User: What surface of the target does this minibinder cover? The target is gamma-glutamyl-gamma-aminobutyrate hydrolase PuuD.

Target sequence: MENIMNNPVIGVVMCRNRLKGHATQTLQEKYLNAIIHAGGLPIALPHALAEPSLLEQLLPKLDGIYLPGSPSNVQPHLYGENGDEPDADPGRDLLSMAIINAALERRIPIFAICRGLQELVVATGGSLHRKLCEQPELLEHREDPELPVEQQYAPSHEVQVEEGGLLSALLPECSNFWVNSLHGQGAKVVSPRLRVEARSPDGLVEAVSVINHPFALGVQWHPEWNSSEYALSRILFEGFITACQHHIAEKQRL

Starting binder: MKEVELLVYNEKTKEEKTITAFVNPRSSPDEEKGRIFAFEDGRIARAIPNKNAPSPELKEKYDYVIIAVNEEGEKEKIYLKIISE

Modelled complex:
Amino acid sequence: MENIMNNPVIGVVMCRNRLKGHATQTLQEKYLNAIIHAGGLPIALPHALAEPSLLEQLLPKLDGIYLPGSPSNVQPHLYGENGDEPDADPGRDLLSMAIINAALERRIPIFAICRGLQELVVATGGSLHRKLCEQPELLEHREDPELPVEQQYAPSHEVQVEEGGLLSALLPECSNFWVNSLHGQGAKVVSPRLRVEARSPDGLVEAVSVINHPFALGVQWHPEWNSSEYALSRILFEGFITACQHHIAEKQRL
Amino acid sequence: MKEVELLVYNEKTKEEKTITAFVNPRSSPDEEKGRIFAFEDGRIARAIPNKNAPSPELKEKYDYVIIAVNEEGEKEKIYLKIISE
């Protein structure tokens, strides 16, 4: 009897929302579908799992961490800035900061998208531009909200892949490619714990990875959008799932 | 995850050796797109088809190539063949 292949268990951090006045945590289907299509087993992580004793029990059961995009923004005090964030998600910030650092210590693979890249930057000691549009040398990185959703996700600008990192190892035949762009914030200070993996033509960091980690990758664009239709997106998710399966094998050897 | 044996050849060092690596057996290798490997240290790389080998010997012997950057910042090619799967 052949062994049944076990899909890696991927913890997915949820977003706070409201449904008929009730506080709710949600995930957009495109993020879940991208993981399932790549051969992962996604499970939703409630924000309350940030509690240290619960998180400690949870992490050995996970094979990977997945930080999806969100319309909410990271609270500025988490990167040393003042001011209120009108679109905050404090529960997501609490879980994301805790689970990123704990997963990095355990060498658990991480894949982080858009807001997730920004969480990875902040969790490692970096900071964000709160308003990219106020930076005079930067391109427009926001979507046009008056367009149909499919047009908002159309490729917007190129990114240049930095040599010698994780992204170049996954894409050895490409030095640049076109990505969509739907974000008002972005990386400002990148910690020495991170490698810059890609930049837009205006110099904005568009991808990072964690140095001395098997696979902890953040991207500022949205590879989950129609992920099966784009070779770049399939390669990124397949790379993540391959890293998660290696983590399973490492756990079984111990 | 499926364990494989690879014969690897580093073009710069001229060293050939056999190593253990891992593949995702659910991945459907696109022969034109290459195949993703995990190595024992956890490093992930996509090996692309060896279509542009500089000699007929390298082209015939190895099926894939990984393009890496060494500690001196120089590109090097690591050719590989799956010898058991």

Reply: It covers PuuD's C-terminal helix, around I235, E238, T242 and H246, and the neighbouring stretch from E163 to E173, largely with side chains from its own strands. All structures and binding effects here are computed, not measured.

User: What does F22H/K75M do to the binder?

Reply: Predicted binding is weaker. Binder F22 packs against target H246 and R253, whereas the smaller, more polar histidine finds no stable partner. Methionine at 75 still touches target E163 but cannot form lysine's salt bridge. Either loss could matter.

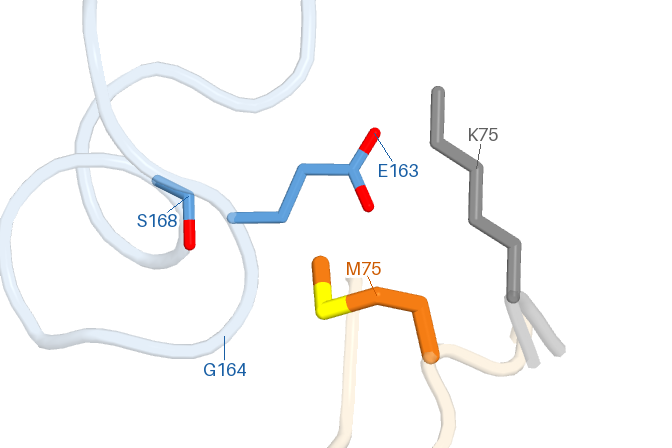
Close-up of K75M near target E163, G164 and S168, with the old side chain gray, the new one orange and target residues blue. Dashes in these pictures mark polar contacts in a single prediction; the text follows the consensus of the predictions, so the two can differ.

User: What about N24F/I44L?

Reply: Predicted affinity is far lower, and no reliable bound arrangement emerges. In the starting binder, loop residue N24 grazes target I241, T242 and Q245, while strand residue I44 rests on T242 and A243. A bulky ring at 24 might not fit, but the mutations cannot be separated here.

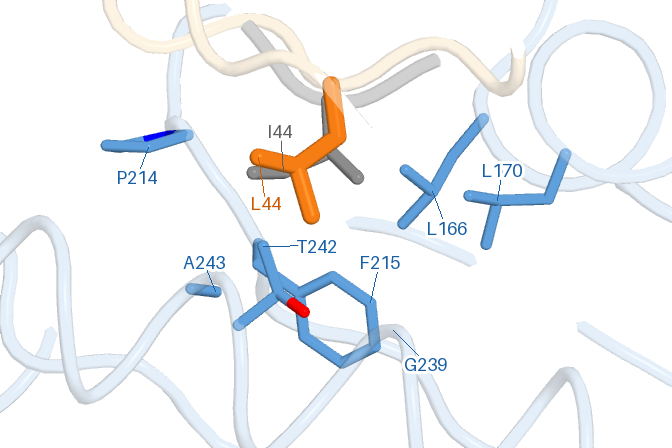
Close-up of I44L with target residues including F215, G239, T242 and A243.

User: And A38S/I48S?

Reply: This candidate comes out far behind in the prediction, with no dependable placement on the target. Binder A38 ordinarily sits against target H246, and I48 against P172 and E173. Serines may make these small nonpolar contacts too polar.

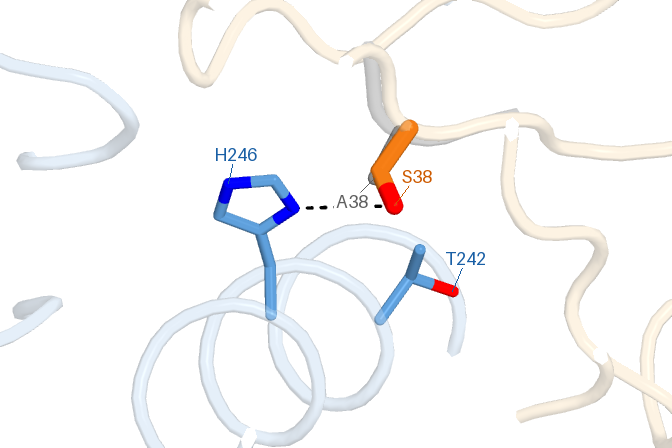
Close-up of A38S with target T242 and H246.

User: How does S27N/K33Y fare?

Reply: It is predicted to improve binding and becomes the best design so far. K33, in the binder's helix, has no steady partner, but tyrosine packs on target I235 and hydrogen-bonds to E238. Loop position 27 gives up its contact with E238, while binder N24 gains a hydrogen bond to target T242. The ring, offering both nonpolar surface and a hydroxyl, is the likelier contributor.

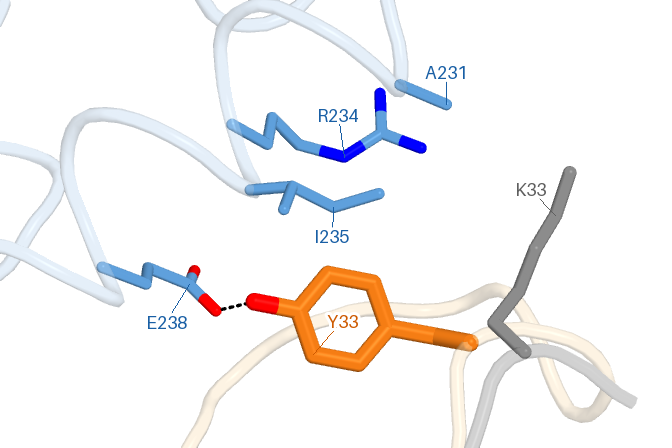
Close-up of K33Y with target A231, R234, I235 and E238.

User: What happens with F39Y/G42L on that design?

Reply: Predicted affinity is lower. Leucine at 42 reaches target P214, which glycine only brushes, but binder position 39 loses its backbone hydrogen bond to target H246, and binder I44 leaves target T242. Replacing a flexible glycine may shift these strands.

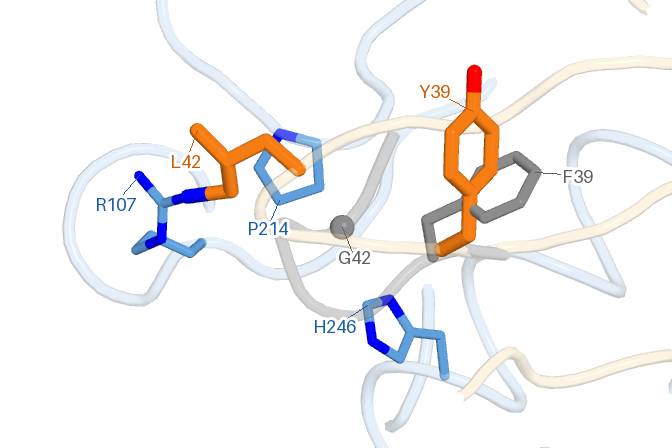
Close-up of G42L and F39Y with target R107, P214 and H246.

User: And P25D/K75N?

Reply: The pair is predicted to be neutral and is not kept. Loop position 25 has no steady contact either way, and asparagine at 75 gives up the salt bridge to target E163. That bridge seems dispensable, which points toward F22H in the earlier F22H/K75M loss.

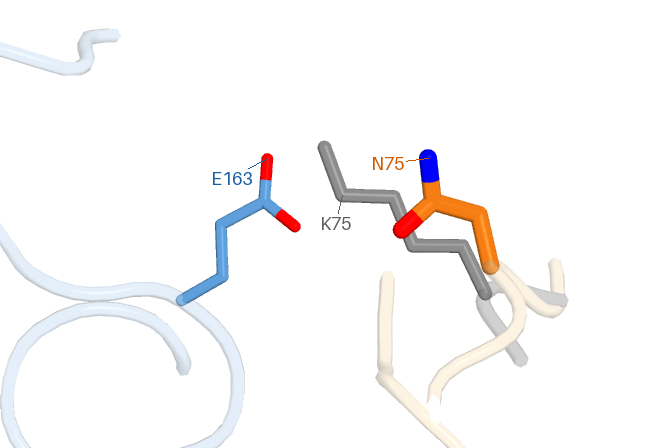
Close-up of K75N with target E163.

User: What does F39D/R46L do?

Reply: It is predicted to impair binding. Both positions keep their backbone hydrogen bonds, 39 to target H246 and 46 to target A169. Leucine packs on target L170 and P172, but loses arginine's reach to I235 and its hydrogen bond to the L170 backbone. That may be the cost, though aspartate on the strand could contribute.

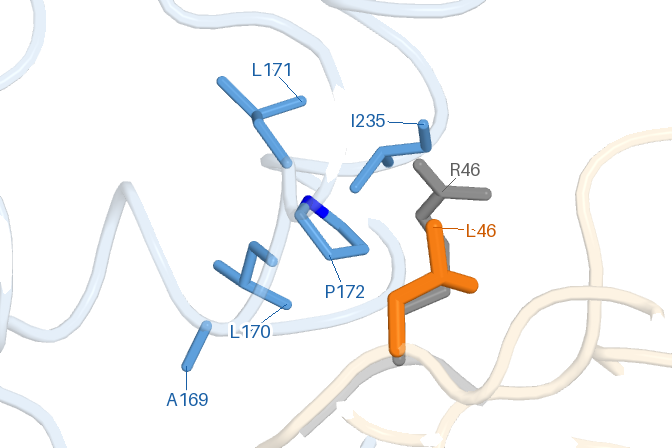
Close-up of R46L with target A169, L170, L171, P172 and I235.

User: How about F39L/E40K?

Reply: Predicted binding is essentially unchanged, so neither mutation is kept. Leucine preserves the backbone hydrogen bond to target H246, and loop position 40, previously just grazing it, adds another. Meanwhile binder F22 leaves H246, and M1 and N24 lose contacts with target T242. Gains and losses may cancel.

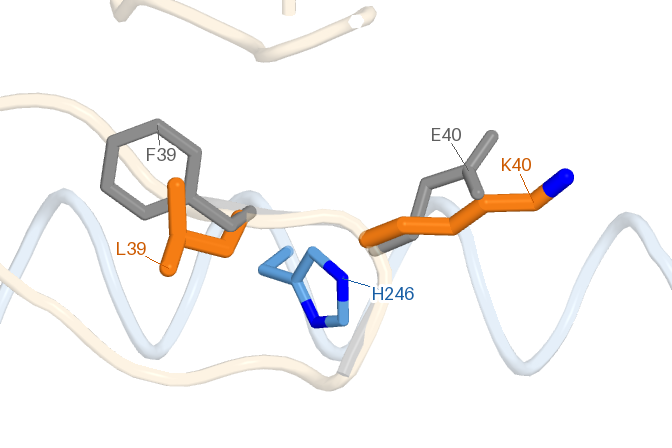
Close-up of E40K and F39L with target H246.

User: And I44L/A68T?

Reply: This comes out ahead in the prediction and is now the best design so far. Binder residue 44 moves from target T242 and A243 to F215 and G239, while strand position 68 makes no steady contact before or after. Leucine's different branching plausibly suits this nonpolar patch. It also makes N24F the main suspect in N24F/I44L.

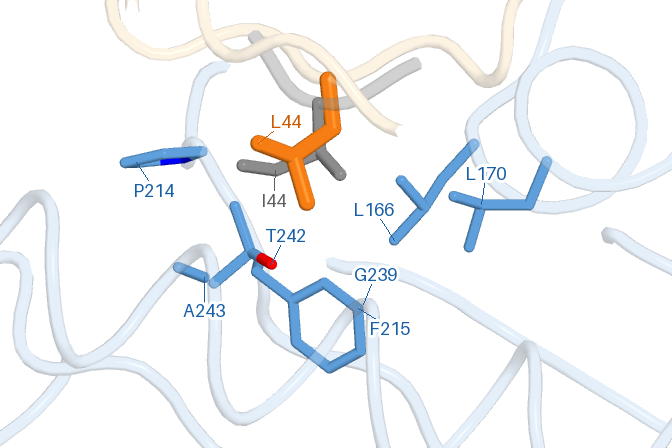
Close-up of I44L with target residues including L170, F215, G239 and T242.

User: What follows from R26N/P29S/A45W?

Reply: The combination is predicted to be deleterious. Serine at 29 forms hydrogen bonds to target E238 that proline cannot, and tryptophan at 45 packs on target A169, which alanine scarcely touches. Position 26 still only skims target M5. These contacts do not explain the loss.

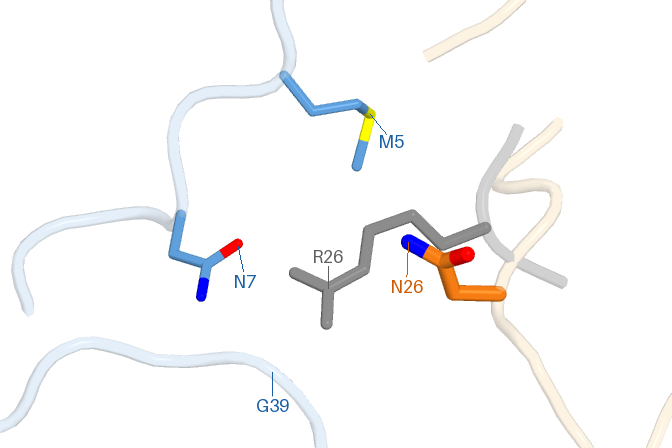
Close-up of R26N with target M5, N7 and G39.

User: And R26N/N70D?

Reply: Predicted affinity stays about level, and the best design so far stands. Loop position 26 trades faint contacts with target M5 and G39 for faint ones with M5 and N7; position 70 stays off the interface. R26N therefore seems an unlikely cause of the preceding loss.

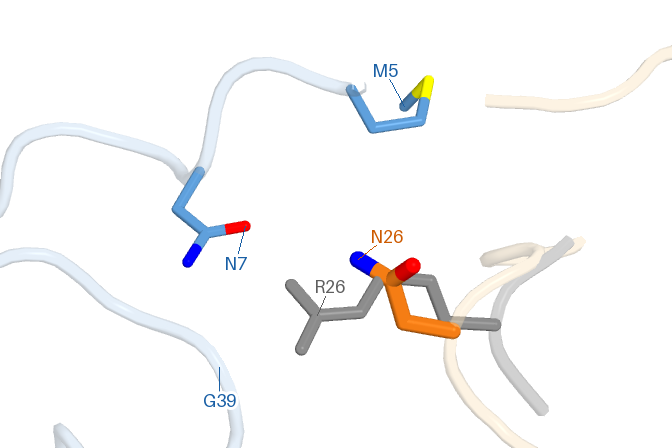
Close-up of R26N beside target M5, N7 and G39.

User: What about Y33R/F39V/I67V?

Reply: Predicted binding weakens. Binder Y33 only lightly touches target I235 in this design, but arginine puts a positive charge near target R234, suggesting repulsion. Valine at 39 loses a faint contact with target H246, while valine at 67 still packs on target P172.

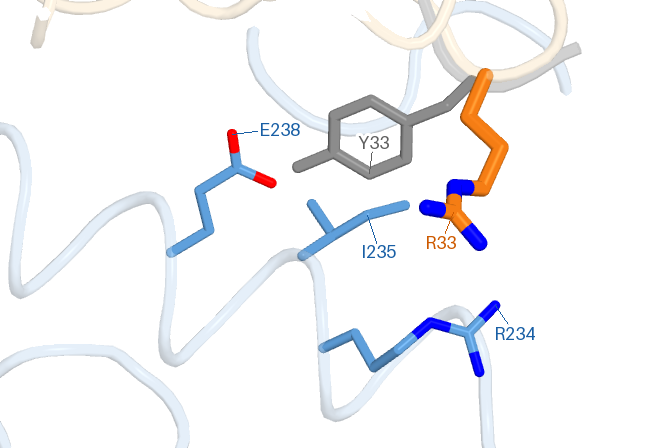
Close-up of Y33R with target R234, I235 and E238.

User: How does N24S/R26K/I48L compare?

Reply: It falls behind in the prediction. Leucine at 48 keeps isoleucine's contacts with target P172 and E173. Serine at 24 grazes only target T242, and lysine at 26 drifts from target M5. Binder N27 and K75 also lose contacts with target E238 and E163, respectively. The loop may sit less well, but no single cause stands out.

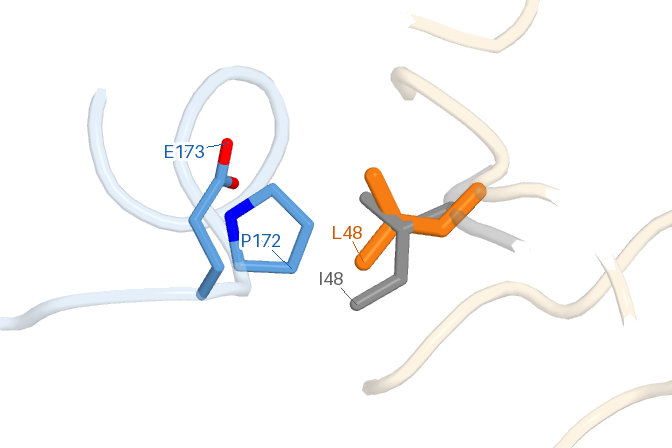
Close-up of I48L with target P172 and E173.

User: And I19V/P29S/I36L?

Reply: Predicted binding is stronger, making this the best design so far. Serine at 29 hydrogen-bonds to target E238 through backbone and side chain, as does binder S28, while N27 switches its hydrogen bond from E238 to target T242. Removing proline frees a backbone NH at the start of the binder's helix, a natural partner for a carboxylate. Leucine at 36 keeps target L170 and T242 but leaves E238, and position 19 stays off the interface.

P29S is a plausible contributor, though not isolated. Since it forms the same bonds in R26N/P29S/A45W, suspicion there falls on the bulky tryptophan.

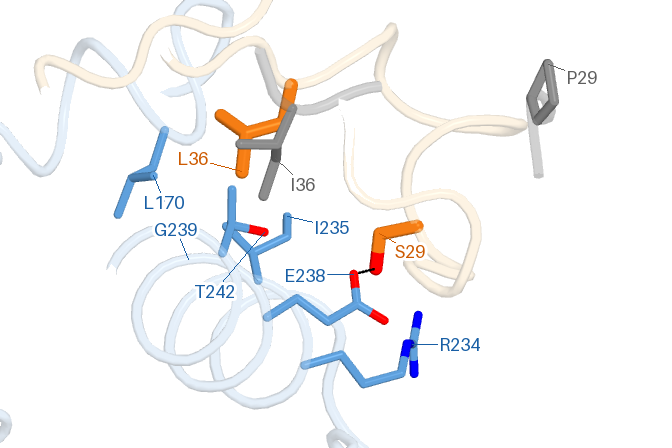
Close-up of I36L and P29S with target residues including L170, E238 and T242.

User: What does E40R/L44F do?

Reply: Predicted affinity drops. Arginine at 40 loses the backbone hydrogen bond to target H246 and approaches the like-charged target R253. Phenylalanine at 44 keeps target F215 but swaps L170 and G239 for A243, and binder D41 loses its bond to target R107. Repulsion, an oversized ring or both could be responsible.

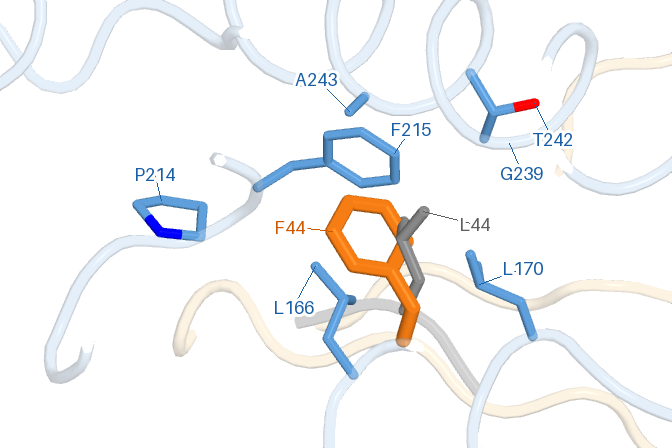
Close-up of L44F with target residues including L170, F215, G239 and A243.

User: Which design is best overall?

Reply: The one combining S27N/K33Y, I44L/A68T and I19V/P29S/I36L. Its predicted binding is far stronger than the starting design's, and its interface is modelled with confidence.

Final binder: MKEVELLVYNEKTKEEKTVTAFVNPRNSSDEEYGRLFAFEDGRLARAIPNKNAPSPELKEKYDYVIITVNEEGEKEKIYLKIISE

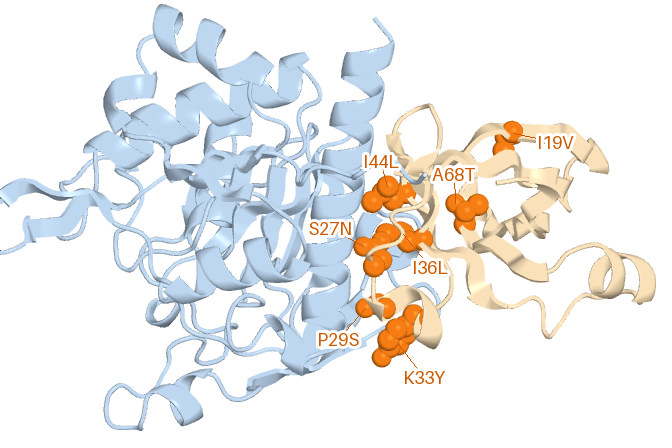
The whole final complex, with the target pale blue, the binder pale orange and side chains that differ from the start as orange spheres.

User: So what does this target want from a binder?

Reply: The predictions favor nonpolar packing bordered by hydrogen bonds, though every inference rests on combined mutations. Binder leucines at 36 and 44 cover target L170, F215, G239 and T242, and tyrosine at 33 lies on L171, A231 and I235. Serines at 28 and 29 supply hydrogen bonds to target E238.

On one flank, binder R46 bonds to the target backbone at A169 and L170, and an aliphatic residue at 48 covers P172. On the other, binder F22, a small A38 and the backbone at 39 and 40 meet target H246. The salt bridge from binder position 75 looks optional.

The predictions argue against arginine at 33 or 40, near target R234 and R253, against serines together at 38 and 48, and, tentatively, against large rings at 24, 44 and 45.